Student: The target is a DUF4375 domain-containing protein: MKTKYTSEIFEVLRRGRFICSNSPDDRIKMLYNILEEEETFYELQNYFAHINYNLEHGNEYFYFSRLESNTDLDRKLNKAFGWIDLLDFLKTFDTSFDVGFRFSPAEIVNQLKNNADLKNKLDNLKRLGADKKNYSERVKKIIEQLVKDDFVALENEMSETYKVLTSFNYLKDLVTAINIPEEIEHEIP

The starting design is a 65-residue minibinder: MSREEIKAWLRRLAPYRPEKTRSLINQILEIDPDTQQWNRAVSTLLDLLAGGKDAEEKLEEIVSE

How does it sit?

Tutor: The binder's first and third helices cover a largely hydrophobic surface, including target Leu73, Leu77, Phe81, Leu174, Ile178 and Ile180. The following loop and fourth helix meet a target strand around Glu56 and His57. Every structure and binding outcome here is a computed prediction, not a measurement.

Student: What does Gly51His do in that loop?

Tutor: The calculation disfavors it, so we keep glycine. Gly51 only grazes target His57, while histidine reaches target Asp173. That contact doesn't explain the decline; perhaps the loop needs glycine's backbone freedom.

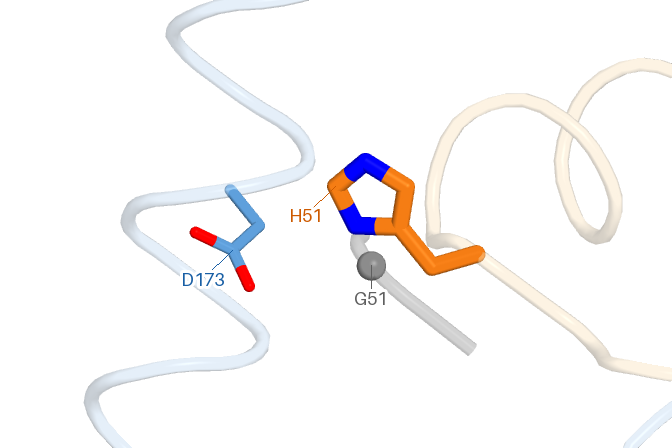
Gly51His beside target Asp173, with the old side chain gray, the new one orange and target residues blue. Throughout, dashed lines are the polar contacts of just the one model drawn; only those that persist from model to model count as bonds in the text.

Student: And Lys58Arg, in the fourth helix?

Tutor: It is predicted to be beneficial and becomes the best design so far. Both side chains touch target Asn54 and form a salt bridge with target Glu56, while binder Arg12 loses its bridge to target Glu185. The contacts give no clear reason for the gain.

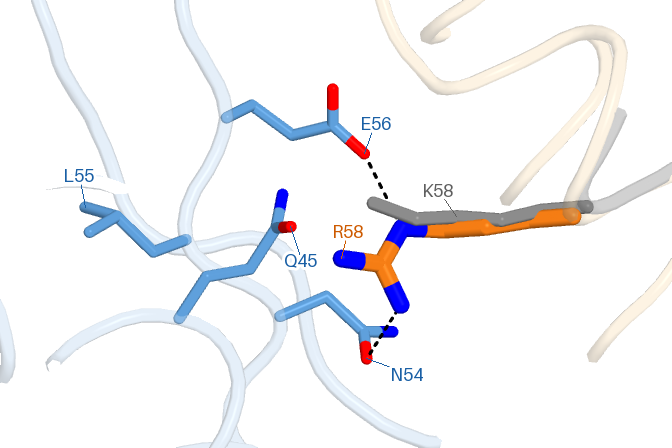
Lys58Arg with target Gln45, Asn54 and Glu56.

Student: What about Gly52Thr + Lys53Tyr in the loop?

Tutor: The predicted effect is positive, and both carry forward. Gly52 scarcely meets the target, whereas threonine rests against target Glu56 and hydrogen-bonds to target Tyr63. Tyr53 keeps lysine's backbone hydrogen bond to target His57 and extends the contact to target Gly58. Binder Asp47 also trades a hydrogen bond with target Ser65 for one with Tyr170. The loop seems better seated, though neither substitution can take sole credit.

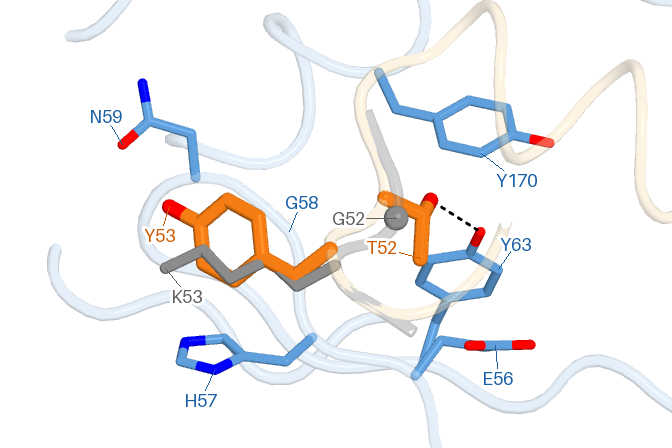
Gly52Thr + Lys53Tyr with target Glu56, His57, Gly58 and Tyr63.

Student: How does Tyr53Glu compare?

Tutor: It is inferior by the score, so tyrosine stays. Glutamate keeps the backbone bond and adds another hydrogen bond to target His57, but loses target Gly58. Binder Asp54 also loses its hydrogen bond to target Gln45. A broad ring may suit this strand better than a negative charge.

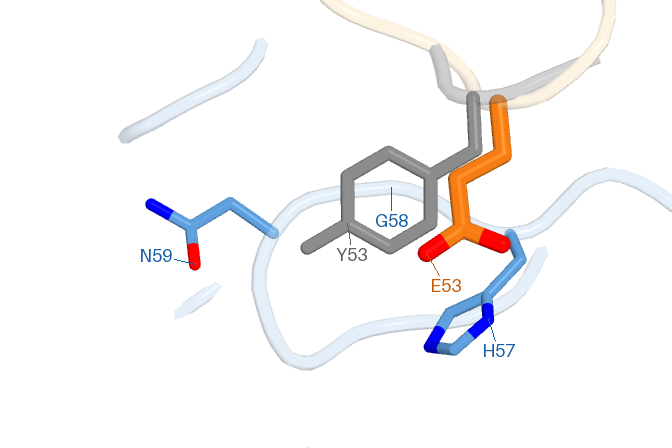
Tyr53Glu with target His57, Gly58 and Asn59.

Student: Next door, what happens with Asp54Lys?

Tutor: It is predicted to weaken binding greatly and is dropped. Aspartate hydrogen-bonds to target Gln45; the longer, positive lysine bonds to target Tyr42 instead. Binder Asp47 and Thr52 both lose packing against target Tyr63, and Asp47 loses its bond to target Tyr170. This suggests that the short acid helps position the whole region.

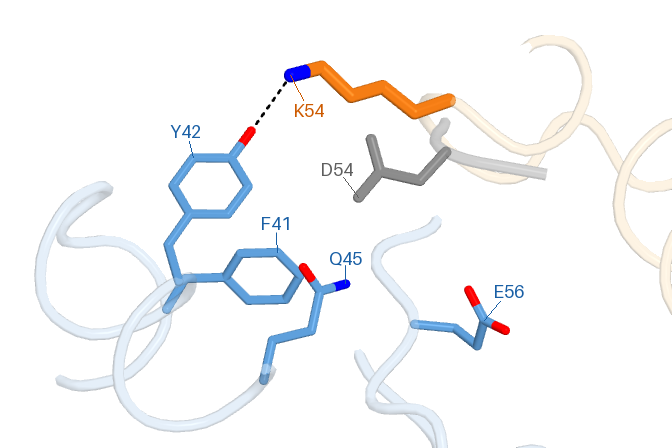
Asp54Lys with target Tyr42, Gln45 and Glu56.

Student: What about Trp9Phe, in the first helix?

Tutor: The calculation favors it, giving a new best design so far. Phenylalanine keeps tryptophan's contacts with target Phe81 and Ile178 and adds Ile180, while binder Arg12 gains contact with target Glu182. The smaller, wholly nonpolar ring probably settles better among these hydrophobic side chains.

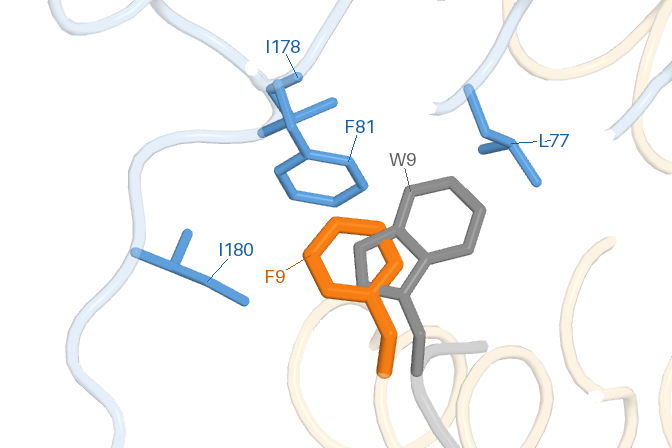
Trp9Phe with target Phe81, Ile178 and Ile180.

Student: And Tyr53Phe, back in the loop?

Tutor: It is predicted to be neutral, so tyrosine remains. Phenylalanine makes the same backbone bond and touches the same target residues, His57 and Gly58. The hydroxyl appears dispensable.

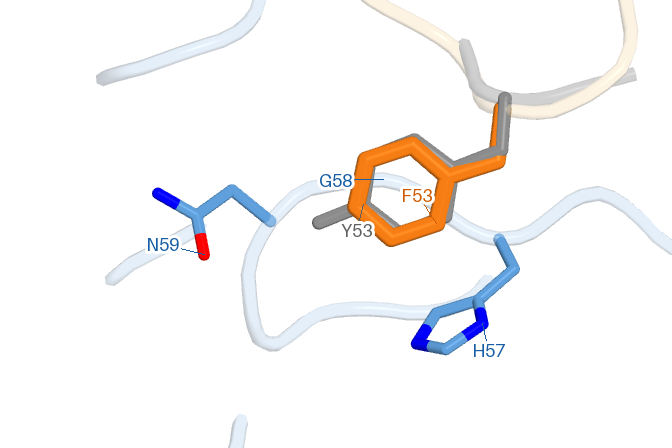
Tyr53Phe with target His57, Gly58 and Asn59.

Student: The next round is Arg12Pro + Leu49Trp. How does it fare?

Tutor: The predicted effect is strongly negative, and neither is kept. Binder Arg12 hydrogen-bonds to the backbone of target Pro181 and touches Glu182; proline makes no lasting contact and may distort the first helix. In the third helix, tryptophan keeps target Ala177 but exchanges Leu174 for Ile178, and binder Phe9 loses target Ile180. Either substitution could be responsible.

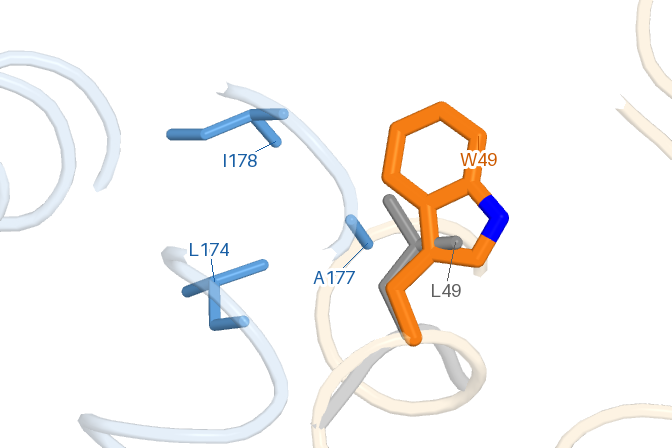
Leu49Trp with target Leu174, Ala177 and Ile178.

Student: What about Phe9Tyr + Leu49Phe?

Tutor: This pair is disfavored by the calculation and set aside. Both keep their predecessors' contacts, and both gain one with target Ile178: a hydrogen bond to its backbone from Tyr9, and packing from Phe49. However, binder Arg12, Tyr16 and Asp47 lose contacts with target Glu182, Pro181 and Tyr170, respectively. The added bulk may shift the helices, but we cannot separate the two effects.

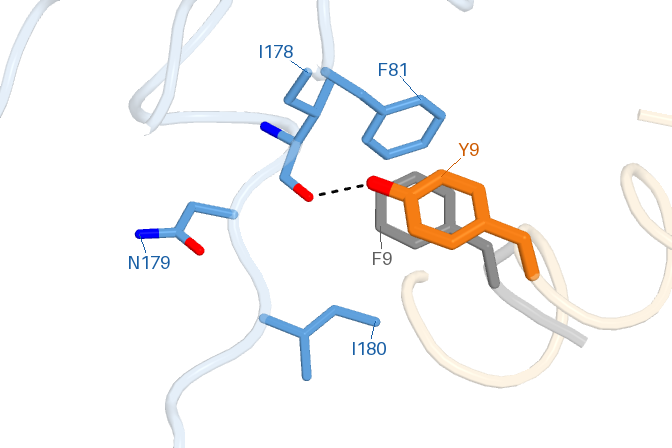
Phe9Tyr with target Phe81, Ile178 and Ile180.

Student: What does Arg58Lys do at this point?

Tutor: The predicted effect is negligible, and arginine stays. Lysine loses contact with target Asn54 but preserves the salt bridge to target Glu56. Arginine's earlier advantage therefore looks uncertain or dependent on its surroundings.

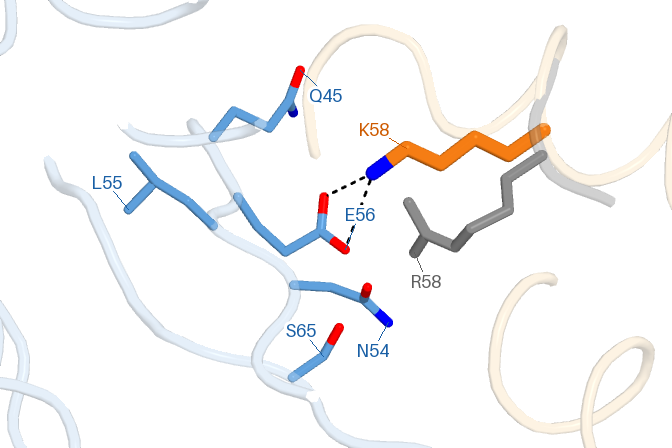
Arg58Lys with target Asn54 and Glu56.

Student: And Asn39Pro + Ala50Leu, both in the third helix?

Tutor: Together they are predicted to be highly deleterious, so we keep neither. Asn39 only brushes target Asn70 and Leu73; proline presses against both and Ser69. Ala50 touches target Tyr170, while leucine also reaches Asp173 and Leu174. Yet the binder shifts, its Trp38 losing target Leu73 and its Ser43 losing a backbone hydrogen bond to target Lys76. Proline may strain the helix, leucine may wedge it away, or both.

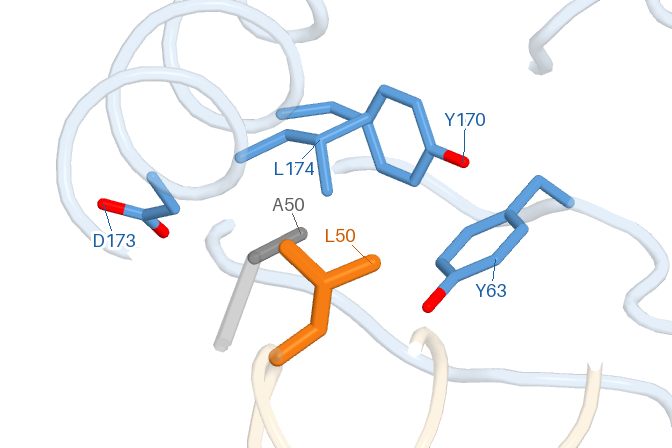
Ala50Leu with target Tyr170, Asp173 and Leu174.

Student: In the middle of that helix, how does Leu46Phe do?

Tutor: It is about level by the score, so leucine is retained. Leucine lies against target Lys76, Leu77 and Leu174. The ring gives up Lys76 but adds Ala80, Phe81 and Ile178. The pocket apparently accepts a larger hydrophobic group without rewarding it.

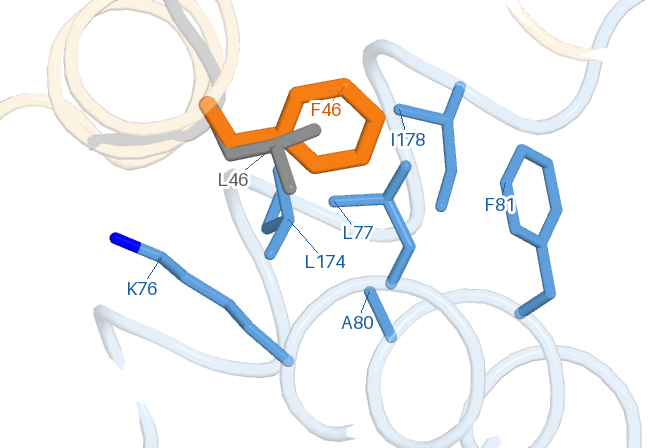
Leu46Phe with target Leu77, Ala80, Phe81, Leu174 and Ile178.

Student: And Leu46Asn?

Tutor: It is predicted to weaken binding sharply and is discarded. The binder can no longer be placed reliably, so its new contacts are unknown. Asparagine is near leucine in size, but burying a polar amide between target Leu77 and Leu174 would probably be costly.

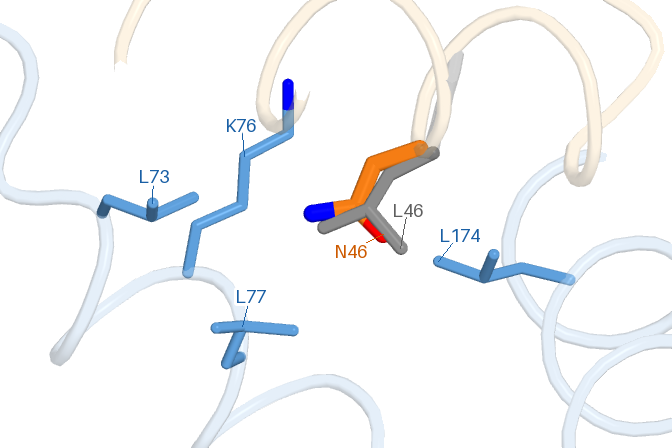
Leu46Asn laid onto the earlier design's pose, with target Leu73, Lys76, Leu77 and Leu174.

Student: What about Ser43Tyr + Leu49Tyr?

Tutor: The calculation strongly disfavors the pair, and the best design so far stands. Again, no trustworthy binding position emerges. Binder Ser43 hydrogen-bonds to target Lys76, and binder Leu49 fits against target Leu174 and Ala177. Either tyrosine might crowd its site.

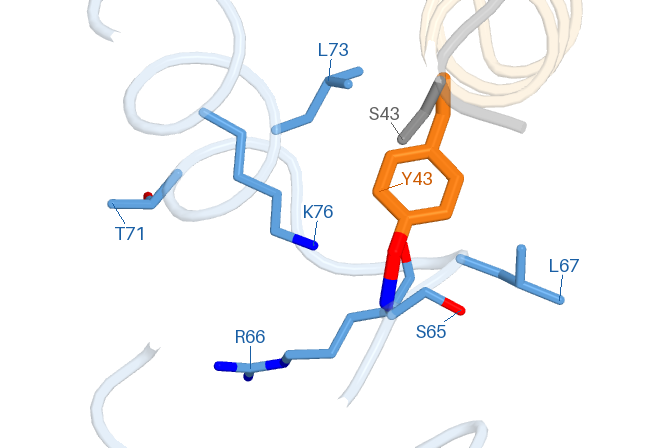
Ser43Tyr with target Ser65, Leu67, Leu73 and Lys76.

Student: How about Tyr53Pro + Arg58Lys?

Tutor: The predicted effect is negative, so neither carries forward. Proline has no backbone NH to donate, and the bond to target His57 disappears along with most of the loop residue's packing. Lys58 loses target Asn54 but still pairs with Glu56. Since Arg58Lys alone is neutral, proline is the likelier cause.

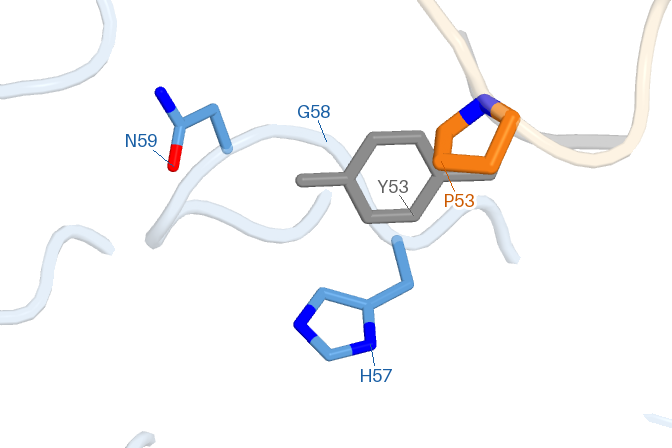
Tyr53Pro with target His57, Gly58 and Asn59.

Student: Which design is best overall?

Tutor: The one with Trp9Phe + Gly52Thr + Lys53Tyr + Lys58Arg. It is far superior to the start by the score, and its interface is predicted with confidence.

Its sequence is: MSREEIKAFLRRLAPYRPEKTRSLINQILEIDPDTQQWNRAVSTLLDLLAGTYDAEERLEEIVSE

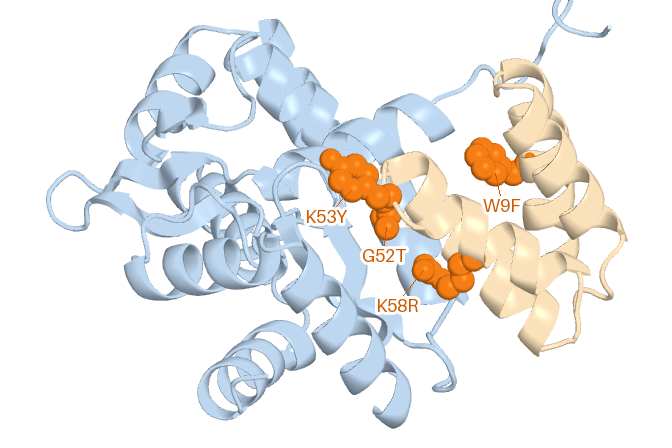
The final complex, with the target pale blue, the binder pale orange and side chains that differ from the start as orange spheres.

Student: What does this target want from a binder?

Tutor: The predictions favor a hydrophobic core, with leucine or phenylalanine at binder position 46 against target Leu77 and Leu174, and phenylalanine at 9 among target Phe81, Ile178 and Ile180. Along the target strand, they favor Thr52 paired with an aromatic residue at 53 that keeps the backbone bond to target His57. Binder Asp54 meets target Gln45, and either positive residue tried at 58 can pair with target Glu56. Binder Asp47, never varied, links target Tyr63, Lys76 and Tyr170.

They argue against asparagine at binder position 46, histidine at 51, glutamate at 53 and lysine at 54. Prolines at 12, 39 and 53 and larger side chains at 43, 49 and 50 also look risky, though each appears only in a paired substitution.